Stepwise changes to a nanobody against a DUF86 domain-containing protein

Target, a DUF86 domain-containing protein: MSRSTPELLSEALVHLELASSYAGVDDLDQLVIDAICMRLSAGIEVLARLDPNARSRLFGGNWQFMWGMRNRIAHGYLMVDSDIVQQTIETDLPDIVRAVKRELSGV

Starting nanobody (VHH), numbered sequentially along its chain: QLQLVESGGGLVQAGGSLRLSCTASGSTSVMGWFRQGPGKEREFVASIYWSSGYTYYVDSVKGRFTISRDNAKNTLYLQMNSLKSEDTAVYYCAAASGIFPSSFNHWGKGTRVTVSS

Structure prediction before any mutation:
Amino acid sequence: MSRSTPELLSEALVHLELASSYAGVDDLDQLVIDAICMRLSAGIEVLARLDPNARSRLFGGNWQFMWGMRNRIAHGYLMVDSDIVQQTIETDLPDIVRAVKRELSGV
Amino acid sequence: QLQLVESGGGLVQAGGSLRLSCTASGSTSVMGWFRQGPGKEREFVASIYWSSGYTYYVDSVKGRFTISRDNAKNTLYLQMNSLKSEDTAVYYCAAASGIFPSSFNHWGKGTRVTVSS
């Protein structure tokens, strides 16, 4: 049995909020950057299991950028630019989290 | 207030090339190119993180289009090679604080690209 949309969204949110929490430290060394990347990748992979219609409704054209980021992390974590990770956390991740939380809260 | 001015559009034969330019009046975190073909919604083409130079492309242009920037001139470029009729569109320069299409909130007026067979 496949997991429901709310179950997938809740699981993804756990990872994404951990990534946000890790970014709250004063100095983002490589260990913290790696942990953030792992959580971003895991969260996006859970979202990839959403029904395509639900994914399109939630993220629209943003999805290909989210998946592109996950692919970059998965295929070359040592090539992930820490500046890109920091920008993602500061500017893009809040939009992802907000969309997920809005969908979870209903209706 | 940030202003974006595109140039370089025109008529070109299929298989040909064009280079688009966009001059920005100020700084931003992300710049990119969108396009709107006849009867279609505006769609993402390519973007670049200004500080790092990291790039994204829509799949249909990968290997054919190259986005780049010149920090000294505050100018964004789009080199379009191997043009196809489906590339016909008005191309918009855009700027945002994030990489997502929904984060783009500053737009140029557009430059028309027509690819003829």
């Amino acid at each position: 049995m496949s997991r429901s949309t709310p179950e997938l969204l809740s699981e993804a949110l756990v990872h994404l909020e951990l990534a946000s929490s890790y970014a709250g430290v004063d100095d983002l060394d490589q260990l913290v950057i790696d942990a953030i990347c792992m959580r971003l990748s895991a969260g996006i992979e859970v979202l990839a299991r959403l029904d395509p219609n639900a994914r399109s409704r939630l993220f629209g054209g943003n999805w290909q950028f989210m998946w592109g980021m996950r692919n970059r992390i998965a295929h070359g974590y040592l090539m992930v630019d820490s500046d890109i990770v920091q920008q993602t956390i500061e500017t893009d991740l809040p939009d992802i989290v907000r969309a997920v939380k809005r969908e979870l809260s209903g209706v | 207030q940030l202003q974006l001015v595109e140039s370089g559009g025109g008529l070109v034969q299929a298989g040909g090339s064009l280079r688009l330019s966009c001059t920005a009046s100020g700084s931003t975190s992300v710049m990119g190119w969108f396009r709107q073909g006849p009867g279609k919604e505006r769609e993402f083409v390519a973007s670049i993180y200004w500080s790092s130079g990291y790039t994204y492309y829509v799949d249909s242009v990968k290997g054919r289009f190259t986005i780049s920037r010149d920090n000294a001139k505050n100018t964004l470029y789009l080199q379009m090679n191997s043009l196809k009729s489906e590339d016909t569109a008005v191309y918009y320069c855009a700027a945002a604080s994030g990489i997502f299409p929904s984060s783009f909130n500053h737009w140029g007026k557009g430059t028309r690209v027509t690819v003829s067979s």

All structures and all effects of sequence changes here are computed predictions, not measurements.

Step 1. In silico, Y49R with P101R should lower affinity for the target relative to the starting design, the first reference. Both changes put a long, positively charged side chain on the binder. Neither design is placed reliably on the target, so contacts cannot explain the decline. The starting design remains the reference.

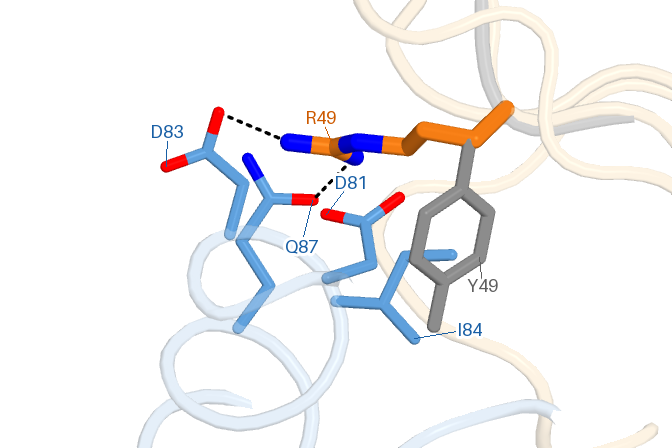
Y49R near target Asp81, Asp83, Ile84 and Gln87, with the old binder laid onto the new pose, the old side chain gray, the new one orange and target residues blue. Here and below, any dashes link polar atoms that lie close in one sampled model; the text goes by what most predictions agree on, which may be fewer bonds.

Step 2. Two changes are made to the binder: S29F and P101L. The predicted outcome for binding is a large improvement. A defined complex now emerges, in which binder Phe29 lies against target Ile84 and Gln87, while binder Leu101 meets target Phe65 and makes a backbone hydrogen bond to Asn62. Covering hydrophobic helix surface plausibly helps, though the two contributions cannot be separated here. Both changes enter the reference.

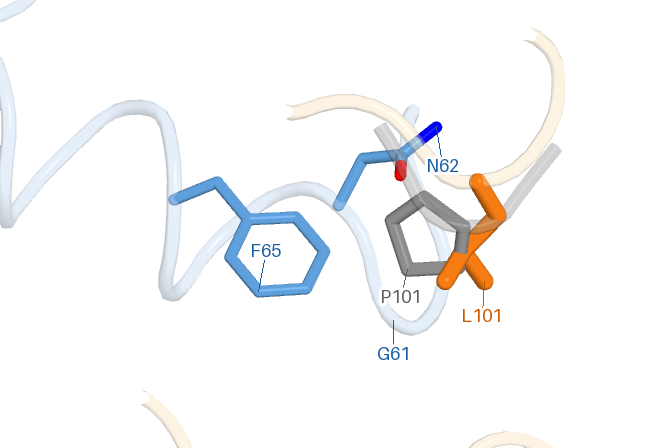
P101L beside target Gly61, Asn62 and Phe65.

Step 3. The pair I99Y and F100S is worth a look, because it greatly impairs predicted binding. In the reference, binder Ile99 touches target Phe65 and makes a backbone hydrogen bond to Asp92, while binder Phe100 sits among target Asn62, Phe65, Met66, Asp92 and Ile96. The variant has no dependable placement. A small, polar serine probably suits that partly hydrophobic patch poorly, but the bulkier tyrosine may also contribute. Neither is kept.

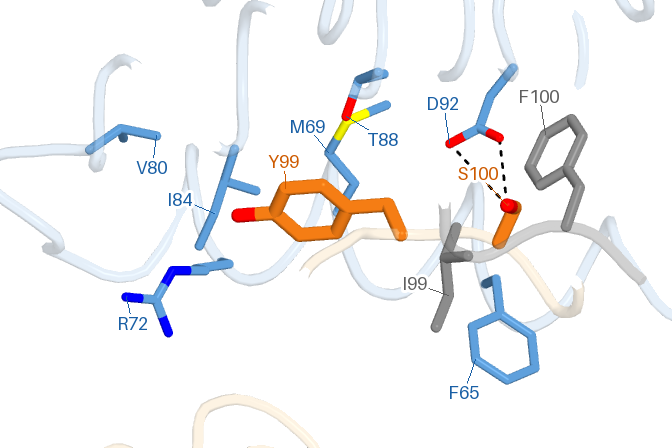
I99Y and F100S with target residues including Phe65, Met69, Arg72 and Asp92.

Step 4. Computed for I99L: weaker binding to the target. Binder Leu99 keeps isoleucine's contact with target Phe65 and the backbone hydrogen bond to Asp92. Elsewhere, binder Tyr56 loses target Gly68, and binder Phe100 loses target Phe65. Moving the side chain's branch point seems to disturb the surrounding packing in this particular sequence. The reference stands.

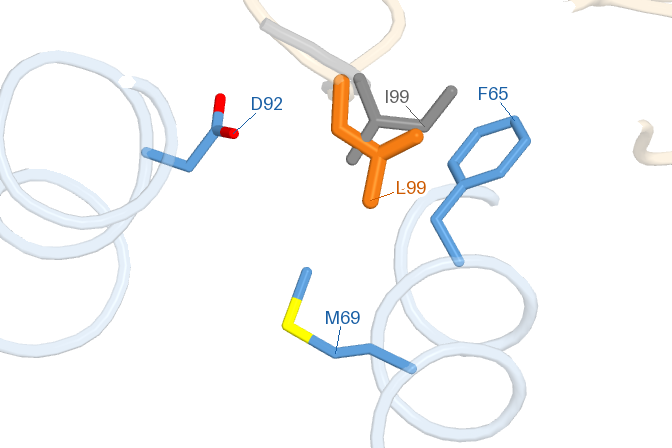
I99L near target Phe65, Met69 and Asp92.

Step 5. In silico, Y49I with F100L should raise affinity for the target substantially. Binder Ile49 rests on target Ile84, as the tyrosine does in the reference. Binder Leu100 retains target Asn62, Asp92 and Ile96, gives up Phe65 and Met66, and gains a backbone hydrogen bond to Asp92. Binder Ser51 loses its hydrogen bond to target Asp81, and binder Tyr56 leaves target Gly68. Trading rings for smaller aliphatic groups may let the binder's backbone settle closer to target Asp92, although neither change is isolated. Both are carried forward.

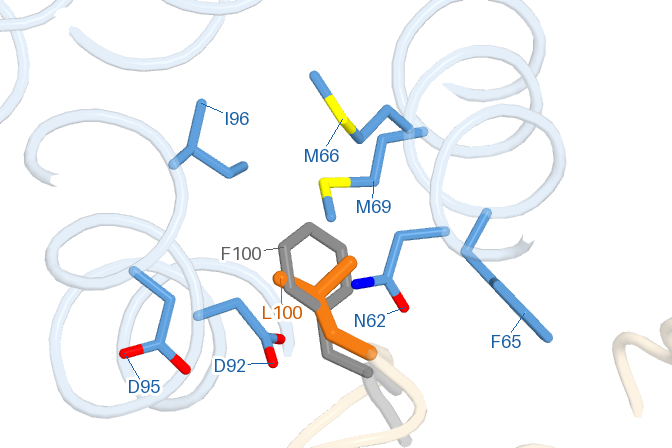
F100L among target residues including Asn62, Phe65, Met66, Asp92 and Ile96.

Step 6. A change is made to the binder: S47F. The expected outcome for binding is a steep decline. Binder Ser47 only grazes target Phe65, and with phenylalanine there the arrangement of the complex becomes uncertain. An aromatic neighbour might seem to invite another ring, but the space is probably too tight for one. The reference keeps Ser47.

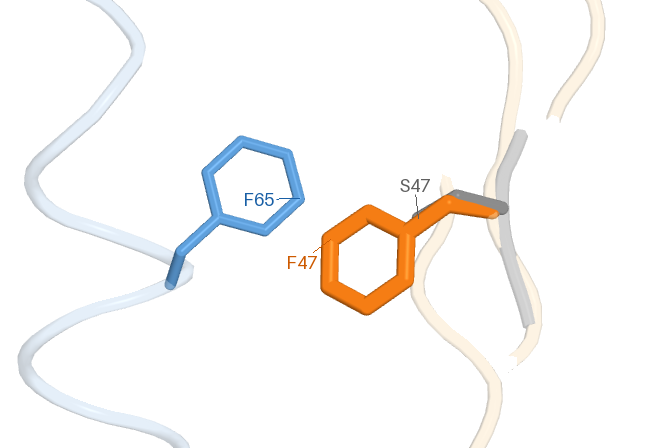
S47F beside target Phe65, with the variant laid onto the earlier design's pose.

Step 7. L101P is worth a look, because it impairs modelled binding. Binder Leu101 contacts target Gly61 and Phe65 and makes a backbone hydrogen bond to Asn62. Proline touches target Asn62 and Phe65 but loses that bond, consistent with its lack of a backbone NH. Binder Ser102 shifts its hydrogen bonding from target Asp95 to Asn62, apparently without making up the loss. Leu101 stays.

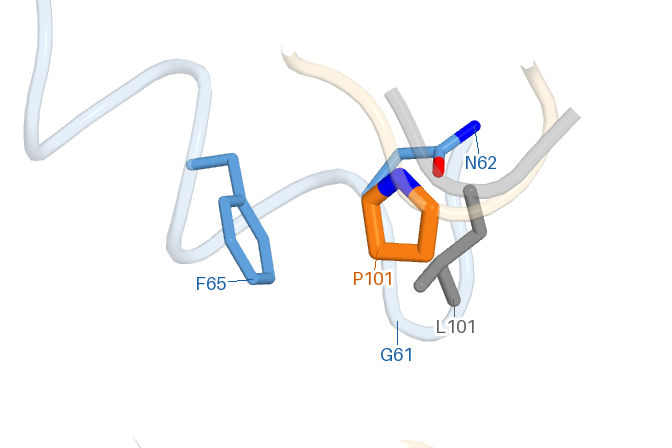
L101P next to target Gly61, Asn62 and Phe65.

Step 8. Computed for F29Y with I49L: much weaker binding to the target. In the reference, binder Phe29 and Ile49 both press against target Ile84. In the variant neither does: Tyr29 keeps only target Gln87, and Leu49 merely brushes target Arg72. Binder Leu101 adds packing against target Asn62. Uncovering target Ile84 is the likely cost, whether it comes from the added hydroxyl, the altered branching or both. The pair is dropped.

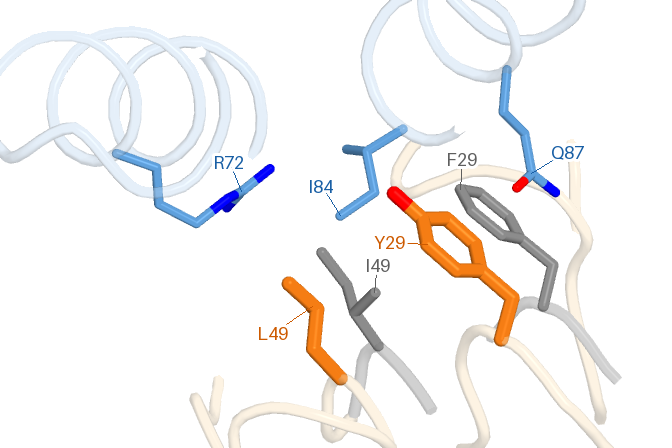
F29Y and I49L with target Arg72, Ile84 and Gln87.

Step 9. In silico, L100I should lower affinity for the target. Binder Ile100 preserves the contacts with target Asn62 and Asp92, including the backbone hydrogen bond, but no longer reaches Ile96. Isoleucine branches nearer the backbone than leucine, so this site appears to discriminate by shape between side chains of equal size. The reference keeps Leu100.

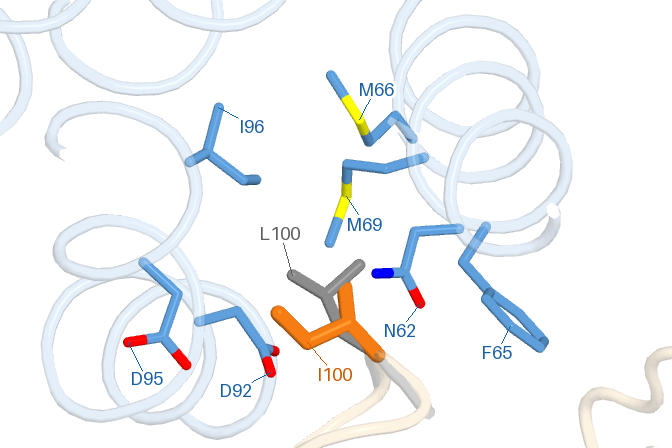
L100I among target residues including Asn62, Met66, Asp92 and Ile96.

Step 10. Two changes are made to the binder: F29S and L100H. The predicted outcome for binding is a large decline. The variant has no well-defined position on the target. Serine removes the ring that covers target Ile84 and Gln87, and histidine brings a polar ring to where leucine meets target Ile96. Either loss of hydrophobic character could be responsible, and neither change is retained.

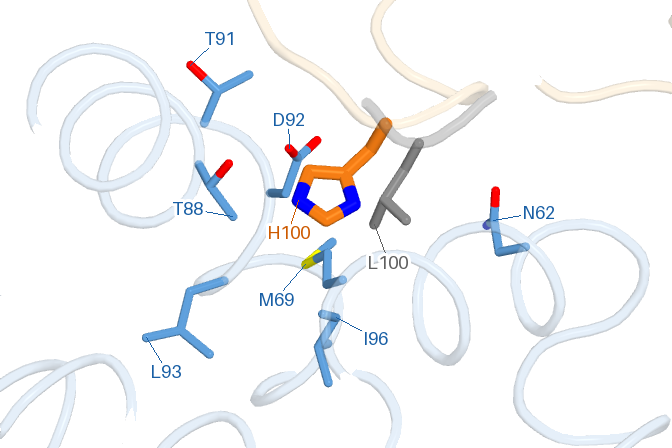
L100H near target Asn62, Met69, Asp92 and Ile96, with the variant laid onto the earlier design's pose.

Step 11. F104Y is worth a look, because it improves predicted binding. Binder residue 104 makes no persistent contact with the target in either design, so the contacts do not explain the gain. The hydroxyl might suit a partly exposed position or help support the binder's loop, but that is conjecture. Tyr104 joins the reference.

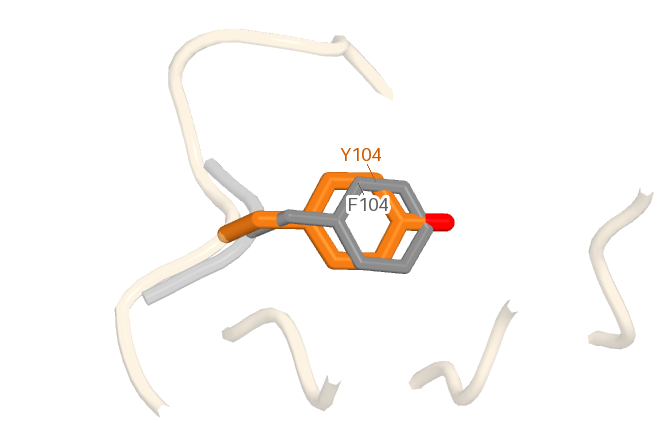
F104Y, with no target residue close enough to be drawn.

Step 12. Computed for F29S with L101P: far weaker binding to the target. These changes undo step 2, removing binder Phe29 from target Ile84 and Gln87, and binder Leu101 from target Gly61, Asn62 and Phe65. No reliable complex remains. Proline alone is less damaging in step 7, which suggests that Phe29 matters in its own right, though that comparison predates F104Y. The reference is unchanged.

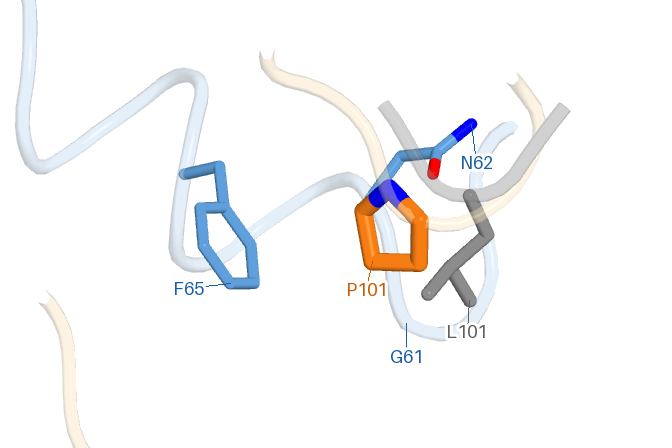
L101P with target Gly61, Asn62 and Phe65.

Step 13. In silico, I49M with L101F should lower affinity for the target sharply. Binder Met49 still touches target Ile84, and binder Phe101 keeps target Asn62, Phe65 and the backbone hydrogen bond, losing Gly61. Binder Phe34 and Leu100 gain target Phe65, and Leu100 also reaches target Met66. However, binder Tyr56 and Ile99 come away from target Phe65, and Tyr56 loses its hydrogen bond to target Arg72. The new side chains may shift the fit, but this mixed exchange does not clearly explain so large a drop. Both are discarded.

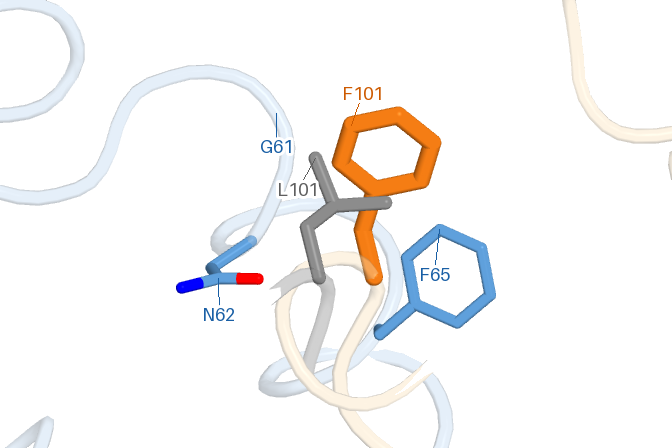
L101F beside target Gly61, Asn62 and Phe65.

Step 14. Two changes are made to the binder: S47G and S97I. The modelled outcome for binding is a severe decline. In the reference, binder Ser47 lightly touches target Phe65, and binder Ser97 makes backbone hydrogen bonds to target Gln87 and Thr91. The variant cannot be placed with confidence. Isoleucine may crowd that close polar approach, or glycine may loosen the binder's framework. Both serines stay.

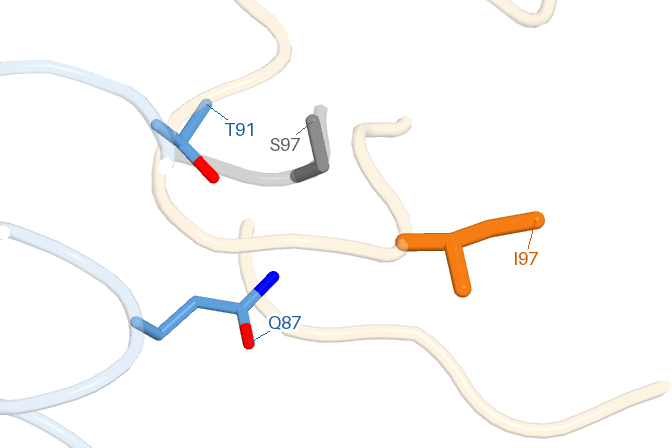
S97I near target Gln87 and Thr91, with the variant laid onto the earlier design's pose.

Step 15. The pair A96G and I99L is worth a look, because it improves computed binding. Binder residue 96 has no lasting target contact before or after. Binder Leu99 keeps target Met69 and the backbone hydrogen bond to Asp92, while exchanging Phe65 for Arg72. Binder Phe34 now meets target Phe65, and binder Tyr56 moves from that ring to target Gly68. The hydrogen bond to target Arg72 passes from binder Tyr56 to Ser47, and binder Ser102 loses its bond to target Asp95. Since I99L alone is unfavorable in step 4, its effect seems to depend on context, perhaps on glycine's flexibility or the neighbouring Leu100; alternatively, A96G may supply the gain. Both changes enter the reference.

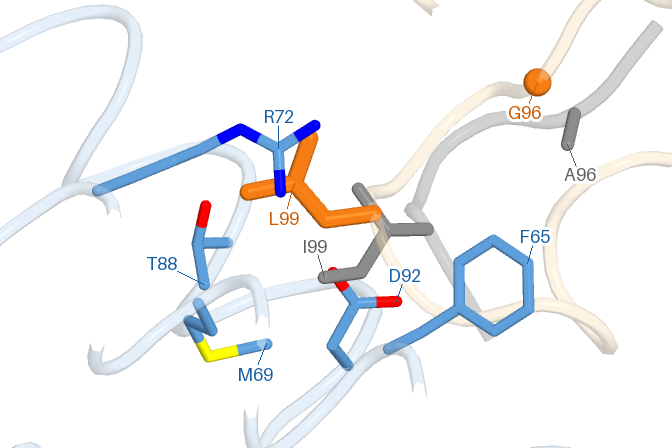
A96G and I99L with target Phe65, Met69, Arg72, Thr88 and Asp92.

Step 16. Computed for L100Y: much weaker binding to the target. In the current reference, binder Leu100 nestles among target Asn62, Phe65, Met66, Met69, Asp92 and Ile96. Tyrosine keeps the backbone hydrogen bond to target Asp92 and adds Asp95, but loses Phe65 and Met69. Binder Tyr56 leaves target Gly68 and, with binder Leu99, replaces binder Phe34 on target Phe65. The bond from binder Ser47 to target Arg72 also disappears. The larger, polar-tipped ring probably fits this hollow poorly, and Leu100 is retained.

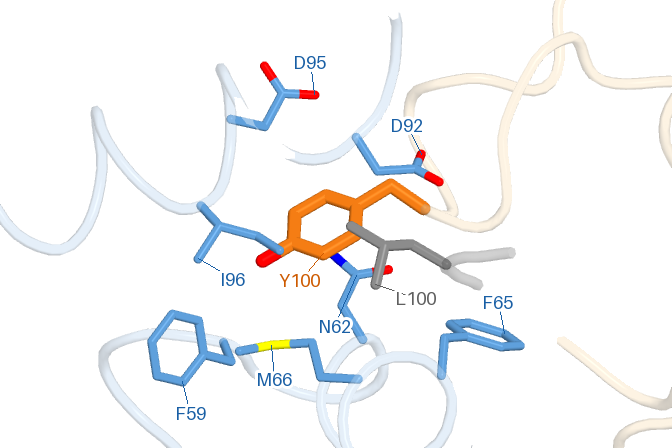
L100Y among target residues including Asn62, Phe65, Met66, Asp92, Asp95 and Ile96.

The best design overall comes from step 15 and carries S29F, Y49I, A96G, I99L, F100L, P101L and F104Y. It is predicted to bind far better than the starting design, with a confidently modelled interface.

Final nanobody: QLQLVESGGGLVQAGGSLRLSCTASGSTFVMGWFRQGPGKEREFVASIIWSSGYTYYVDSVKGRFTISRDNAKNTLYLQMNSLKSEDTAVYYCAAGSGLLLSSYNHWGKGTRVTVSS

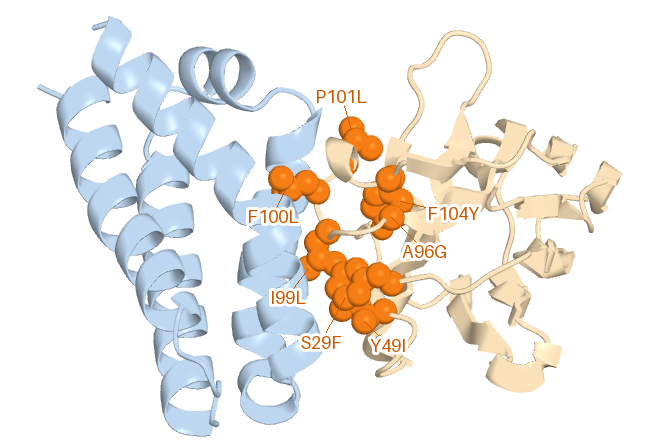
The whole final complex, with the target pale blue, the binder pale orange and the side chains that differ from the start as orange spheres.

For this target, the predictions favor a binder that covers hydrophobic helix surface while making backbone hydrogen bonds to the polar residues beside it. Binder Leu99, Leu100 and Leu101 form the core, together covering target Phe65, Met66, Met69 and Ile96 and bonding to Asp92 and Asn62. Leucine is best supported at binder position 100, whereas at 99 it depends on context. At a second patch, the predictions favor binder Phe29 and Ile49 against target Ile84.

Around these, small polar side chains suit the close approaches: binder Ser47 bonds to target Arg72, Ser97 to target Gln87 and Thr91, Ser102 to target Asn62, and Ser103 to target Asp92. Aromatic residues complete the final model, with binder Phe34, Phe44 and Tyr104 around target Phe65, binder Tyr54 and Tyr56 along target Arg72, and Tyr56 bonded to target Asn71. Most of these supporting positions are never varied.

The predictions disfavor a bulky ring at binder position 47, isoleucine or tyrosine at 100, and proline at 101. On the less direct evidence of paired changes, they also disfavor serine or tyrosine at 29, serine or histidine at 100, and isoleucine at 97. Overall, they favor hydrophobic side chains of matching shape over simply larger ones.